# Editing a minibinder against a flavin reductase-like protein

The target was a flavin reductase like domain-containing protein from Actinomycetes. Its site consisted largely of loops, bordered by charged helical residues.

Target sequence: MNTAPEPGAMIHTDHPFATPEGDRDPARRLRGRLTAPVTVWTSGKTGLTVSSMMVAAGEPASVCALLDPDSDLAETLGDNGRAVINILRWPHRTLADVFAGLHPSPGGMFRTGDWTDGPIGPILADAAGTALVTVTDRRPLGWSDLITATIDEVTLPEGAGDLLAYTRGRYRNLGQ

Starting minibinder, 75 residues: DPFAEFLRQAQGELDPESYRSILSLVNSFLDGNPTTLAEAEKFLAKLERRARRFKRPALREHFQEFKRAVLELYQ

Predicted structure:
Amino acid sequence: MNTAPEPGAMIHTDHPFATPEGDRDPARRLRGRLTAPVTVWTSGKTGLTVSSMMVAAGEPASVCALLDPDSDLAETLGDNGRAVINILRWPHRTLADVFAGLHPSPGGMFRTGDWTDGPIGPILADAAGTALVTVTDRRPLGWSDLITATIDEVTLPEGAGDLLAYTRGRYRNLGQ
Amino acid sequence: DPFAEFLRQAQGELDPESYRSILSLVNSFLDGNPTTLAEAEKFLAKLERRARRFKRPALREHFQEFKRAVLELYQ
Repeated sequence: MNTAPEPGAMIHTDHPFATPEGDRDPARRLRGRLTAPVTVWTSGKTGLTVSSMMVAAGEPASVCALLDPDSDLAETLGDNGRAVINILRWPHRTLADVFAGLHPSPGGMFRTGDWTDGPIGPILADAAGTALVTVTDRRPLGWSDLITATIDEVTLPEGAGDLLAYTRGRYRNLGQ
Repeated sequence: DPFAEFLRQAQGELDPESYRSILSLVNSFLDGNPTTLAEAEKFLAKLERRARRFKRPALREHFQEFKRAVLELYQ
């Protein structure tokens, strides 16, 4: 495997003879209209791009997200593991593709990005923010696992306004 | 290269989002530098389960050819 598209290069595969109708689930089309923040969750020696996260206020505060149950991250987390949530910025588009499995990273996924080792997992040094979380619930939902986790710690540097979003198969810079 | 051939075949059968879900499993497997039959079998089981979601007879045929090739490589 030695050819990778540019970030976003495969988003517009408008093939004149393609037949998208039967393959397009209305729920997928609905999700495409939802602008999502882009994060990378890390734990142990693995990570995964996650664009389904929500934050719930409370005591304790929590997050939830839909994770691919076949991912190495989901396997590492099990039912009660811990993760680092790294909020991505506009320059992290290639990193987001790597951790989604859509762009190769010779030498391993953590060769892309500026990672610092941590006790839970790697921490993205230039993230827009980070959170340490502990999984408290995991159940199937559709083709995904719904993960709920309590928030143990949050770090939010000042001035990180160039947040990375994802809408209709394209990355967007929320700082512009 | 059976990985590149299978990916080309899958791209021809699937919408872009469905194709990317196949691509991500293949890339995850290859990026792990797998060396054992057990690793290959685990990957093939995940890929088969994912491919079945799409209910495409041609894709199932392509997968069976791919599976045979991959198992031969890791025996």

All structures and effects on binding were computed, and none was measured.

Initially, binder Asp15 and Glu17 paired with target Arg28 and Arg31, while binder helix 2 lay along target Gly101 and Leu102. Basic residues on helix 3 met target Asp68, Asp70 and Glu75. Each design was built from and compared with the best so far, called the reference.

## Proline 16 to arginine

Binder Pro16, at the start of helix 2, only grazed target Thr13. The edit was predicted to boost binding and entered the reference. Arg16 rested against target Phe17, which binder Gln11 and Tyr19 also reached in a shifted pose. The longer side chain probably helped engage this aromatic ring.

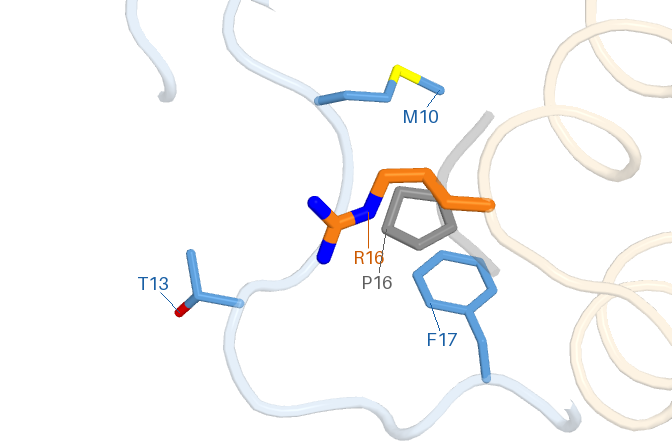
Proline 16 to arginine, with the old side chain gray, the new one orange, and target Met10, Thr13 and Phe17 blue. Only one of the repeated predictions is pictured each time, with dashes for its possible hydrogen bonds; the discussion ignores those that don't recur across predictions.

## Glutamate 13 to tryptophan

Binder Glu13, in helix 1, brushed target Ala18. The edit was predicted to be neutral and was not kept. Tryptophan found no lasting partner, and binder Gln11 and Arg16 slipped off target Phe17. The contacts did not explain why this cost nothing apparent.

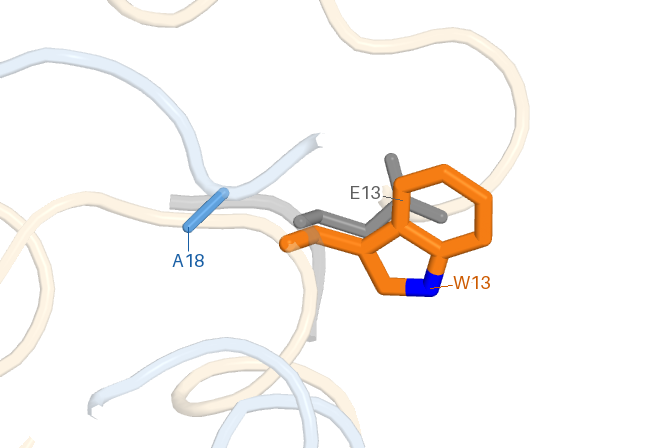
Glutamate 13 to tryptophan, beside target Ala18.

## Tyrosine 19 to valine, aspartate 31 to glutamine, lysine 42 to arginine

In binder helix 2, Tyr19 touched target Met10 and Phe17, and Asp31 hydrogen-bonded to the backbone of target Ser105, Gly107 and Gly108. Binder Lys42, in helix 3, paired with target Glu75. Predicted affinity decreased sharply, and the reference stood. No reliable pose emerged. Disturbing Asp31's hydrogen bonds was one plausible cause, though no edit was isolated.

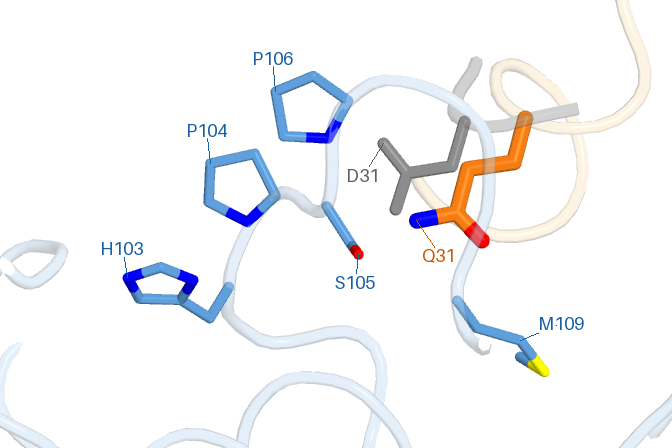
Aspartate 31 to glutamine, near target Pro104, Ser105 and Pro106.

## Leucine 14 to glycine

Binder Leu14, in a loop, shared a backbone hydrogen bond with target Ala18. The design was a poorer predicted binder and was dropped. The bond survived, but the pose moved and binder Arg20 left target Met10. Glycine may have made the loop too flexible.

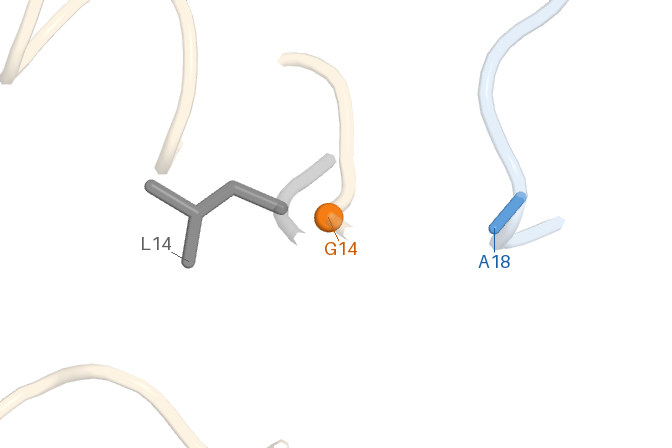
Leucine 14 to glycine, beside target Ala18.

## Glycine 12 to glutamate, arginine 16 to proline, glycine 32 to lysine

Binder Gly12, in helix 1, skimmed target Ala18, and binder Arg16 lay against target Phe17. Gly32, ending binder helix 2, had no regular partner. Predicted affinity was essentially unchanged, so the reference stayed. Lys32 formed a salt bridge with target Asp72, while binder positions 16 and 19 lost target Phe17. Gain and loss may have cancelled.

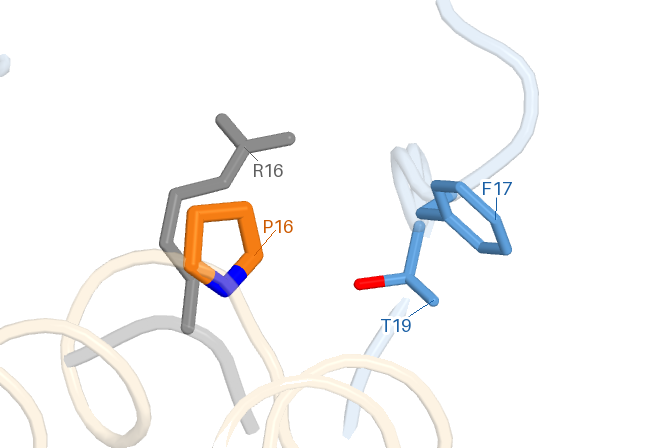
Arginine 16 to proline, near target Phe17 and Thr19.

## Glutamate 13 to leucine, asparagine 33 to glutamate, arginine 60 to methionine

Binder Glu13 and loop residue Asn33 lightly touched target Ala18 and Gly107, respectively. Arg60, in binder helix 4, made no lasting contact. The edits were expected to enhance affinity and were carried forward. Glu33 hydrogen-bonded to the backbone of target Gly107, and binder Asn27 reached target Pro104. A closer fit to this loop seemed the likeliest reason, although Leu13 and Met60 could have helped indirectly.

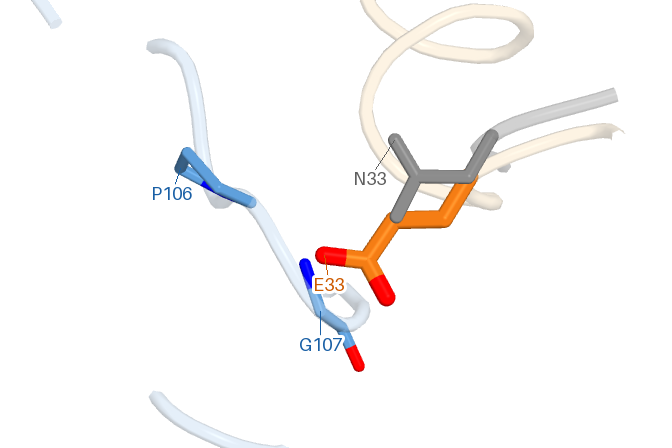
Asparagine 33 to glutamate, near target Pro106 and Gly107.

## Aspartate 15 to serine, serine 24 to arginine, glutamate 33 to isoleucine

Binder loop residue Asp15 paired with target Arg28 and hydrogen-bonded to target Asp23's backbone. Binder Ser24 (helix 2) and Glu33 met target Gly101 and Gly107. This was a far poorer predicted binder and was discarded. The Asp15 salt bridge vanished, Arg24 pressed against target Ala100 and Gly101, and contacts with target Pro104 and Gly107 were lost. Both the missing charge and crowding at position 24 could have displaced the binder.

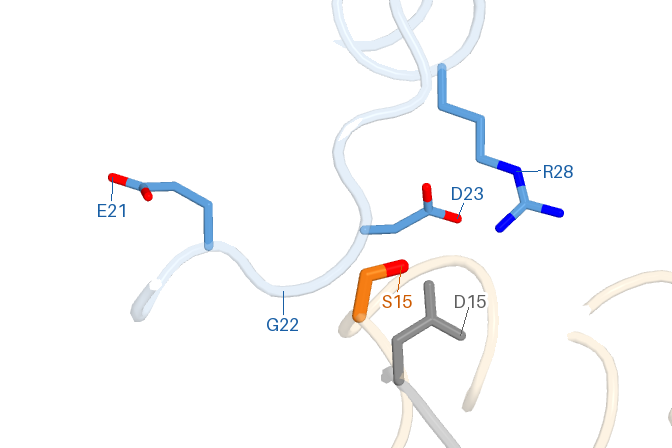
Aspartate 15 to serine, near target Glu21, Gly22, Asp23 and Arg28.

## Arginine 68 to alanine

Binder Arg68, in helix 4, had no persistent target contact. The edit was predicted to be neutral and was left out. Alanine made no contact either, consistent with a position outside the interface.

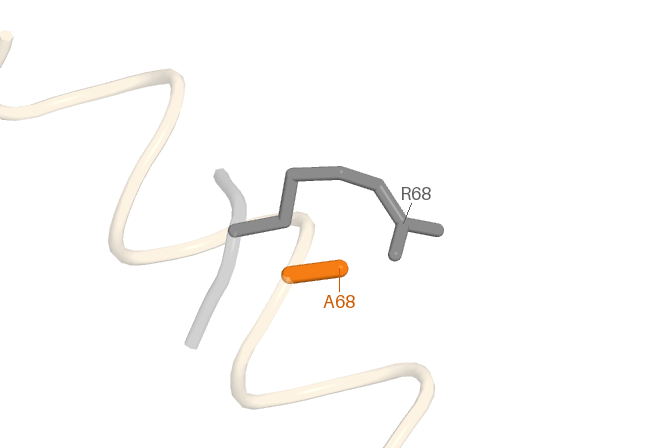
Arginine 68 to alanine, with no target residue near enough to draw.

## Arginine 16 to leucine, leucine 25 to aspartate

In this reference, binder Arg16 and Leu25 only grazed target Asp23 and Asp70, respectively. The edits were predicted to diminish binding greatly and were rejected. The binder could not be placed reliably. Asp25 might have destabilized helix 2 or repelled target Asp70, but its effect was not separated from that of Leu16.

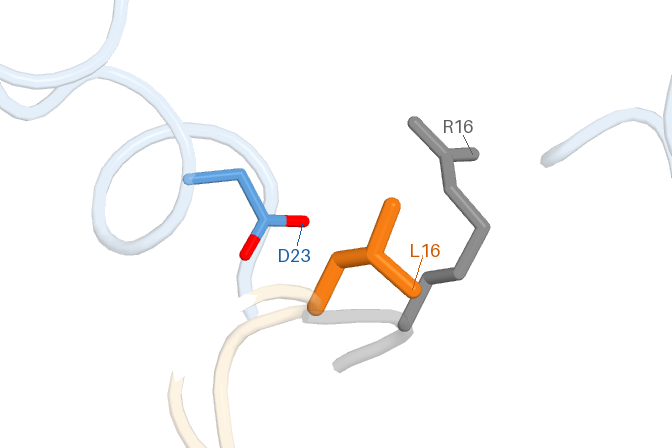
Arginine 16 to leucine, beside target Asp23.

## Glycine 12 to alanine, arginine 20 to glutamate, glycine 32 to lysine

Binder Arg20, in helix 2, leaned on target Leu102, while neither glycine had a stable partner. Predicted affinity increased, making this the reference. Glu20 kept the Leu102 contact, Ala12 brushed target Ala18, and Lys32 again paired with target Asp72. That salt bridge plausibly contributed, even as binder Glu33 released target Gly107.

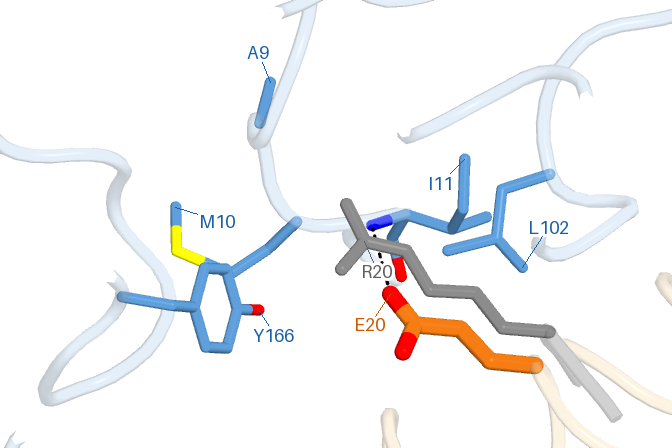
Arginine 20 to glutamate, near target Met10, Leu102 and Tyr166.

## Glutamate 17 to aspartate, lysine 46 to leucine, arginine 53 to leucine

Binder Glu17 bridged target Arg28 and Arg31. On binder helix 3, Lys46 engaged target Asp70 and Glu75, and Arg53 lay against target Trp143. The combination was predicted to be strongly deleterious and was set aside. It gave no dependable pose. Shortening the acid and removing the lysine's charge may have weakened two separate anchors at once.

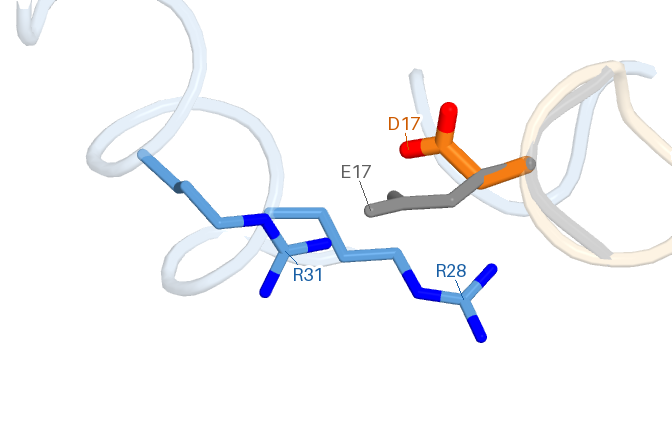
Glutamate 17 to aspartate, overlaid on the earlier pose, with target Arg28 and Arg31.

## Tyrosine 19 to phenylalanine

Binder Tyr19 no longer held a consistent target contact. Predicted affinity stayed about level, and the reference was retained. Phe19 just reached target Ile11, and the missing hydroxyl appeared to matter little.

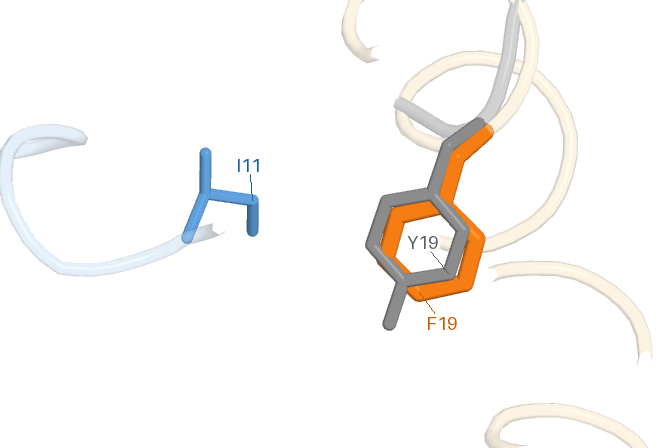
Tyrosine 19 to phenylalanine, beside target Ile11.

## Aspartate 15 to glutamate, glutamate 20 to asparagine, leucine 23 to isoleucine

Binder Asp15 contacted target Pro20 and Arg28, and binder Glu20 and Leu23 both touched target Leu102. The edits were expected to reduce affinity and were not adopted. Glu15 preserved the salt bridge and Asn20 the Leu102 contact, but Ile23 hardly reached the target, and binder Asn27 lost its packing against target Gly101. Beta-branched isoleucine perhaps fitted this helical position less well.

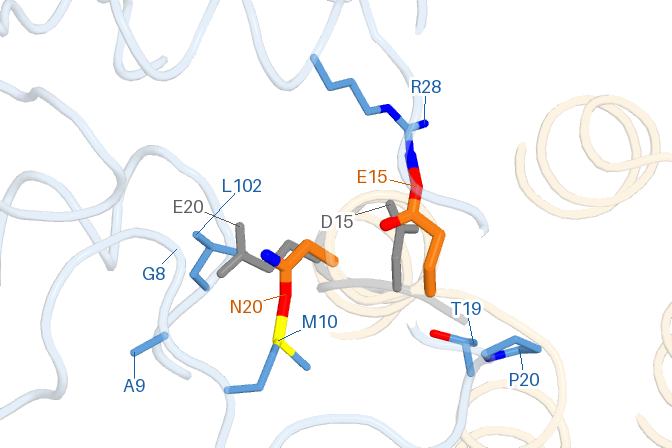
Aspartate 15 to glutamate and glutamate 20 to asparagine, near target Thr19, Pro20, Arg28 and Leu102.

## Arginine 16 to methionine, glutamate 20 to tyrosine, aspartate 31 to histidine

Binder Arg16 now hydrogen-bonded to target Gly169's backbone. Binder Glu20 touched target Leu102, and binder Asp31 gripped the target loop between Pro104 and Gly108. Predicted affinity decreased steeply, leaving the reference in place. Tyr20 added target Pro5 and Ala9, but Met16 lost contact and His31 merely touched target Ser105. The lost hydrogen bonds probably outweighed the added packing.

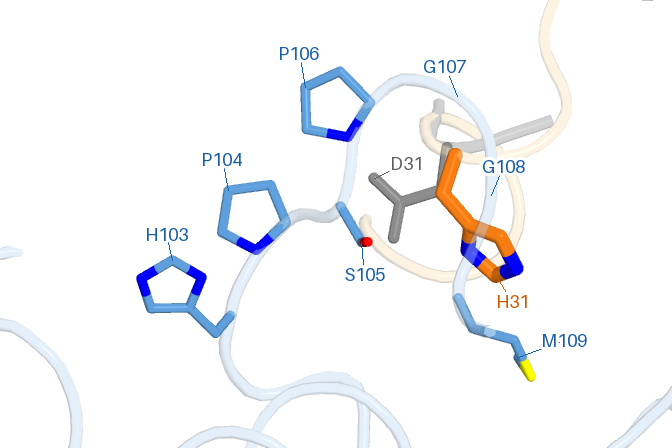
Aspartate 31 to histidine, along the target stretch from His103 to Met109.

## Arginine 16 to glutamate, serine 24 to alanine, lysine 32 to glycine

Binder Arg16, Ser24 and Lys32 contacted target Gly169, Gly101 and Asp72, respectively. These edits were predicted to diminish binding and were dropped. Ala24 still met Gly101, but Glu16 and Gly32 had no partners, suggesting that one or both basic side chains had been useful.

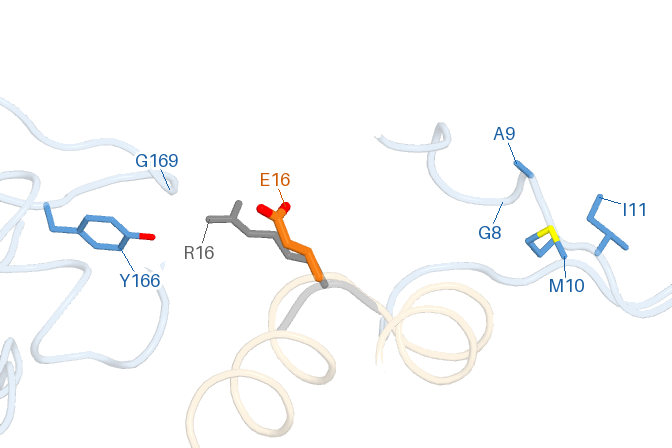
Arginine 16 to glutamate, near target Met10, Tyr166 and Gly169.

## Alanine 12 to glutamate, serine 28 to methionine

Binder Ala12 and Ser28 (helix 2) made only glancing contact with target Ala18 and Asp72. The pair was predicted to be beneficial and was kept. Met28 settled against target Ala100 and Gly101, and binder Ser24 gained a hydrogen bond to Ala100's backbone. Since Glu12 remained peripheral, methionine's flexible, nonpolar reach was the likelier explanation.

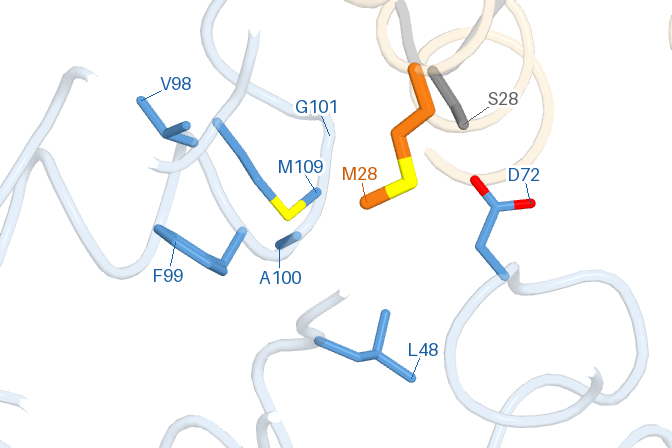
Serine 28 to methionine, near target Asp72, Val98, Phe99, Ala100 and Gly101.

## The best design and what the target favored

That last design was the best overall, a far better predicted binder than the start, with a confidently modelled interface. It carried Glu12, Leu13, Arg16, Glu20, Met28, Lys32, Glu33 and Met60.

Final sequence: DPFAEFLRQAQELLDRESYESILSLVNMFLDKEPTTLAEAEKFLAKLERRARRFKRPALMEHFQEFKRAVLELYQ

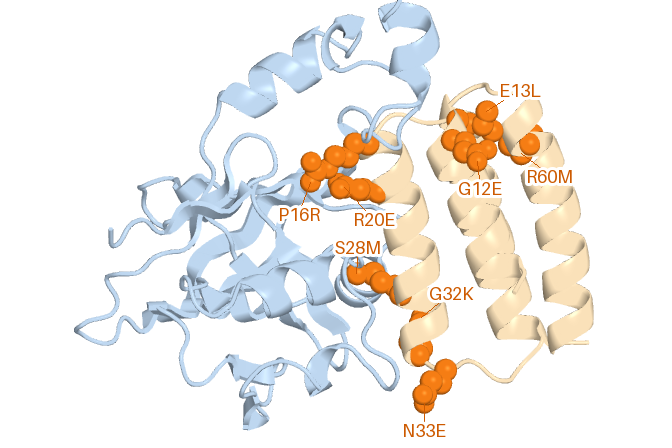
The final complex, with the target pale blue, the binder pale orange, and side chains that differ from the start as orange spheres.

The predictions favored a helix fitted closely to the target from Ala100 to Gly108, using the binder's aliphatic Leu23 and Met28, small Ser24, and hydrogen-bonding Asn27 and Asp31. Binder Gln11, Arg16 and Tyr19 covered target Phe17, and binder Arg53 met target Trp143.

They also favored matching charges: acids at binder positions 15 and 17 for target Arg28 and Arg31, and bases at 32, 42, 46, 49 and 50 for target Asp68, Asp70, Asp72 and Glu75.

Glycine at binder position 14 was disfavored on its own. Combined edits argued, less certainly, against replacing binder Asp31 or Leu23, removing salt bridges, or placing arginine at 24 or aspartate at 25.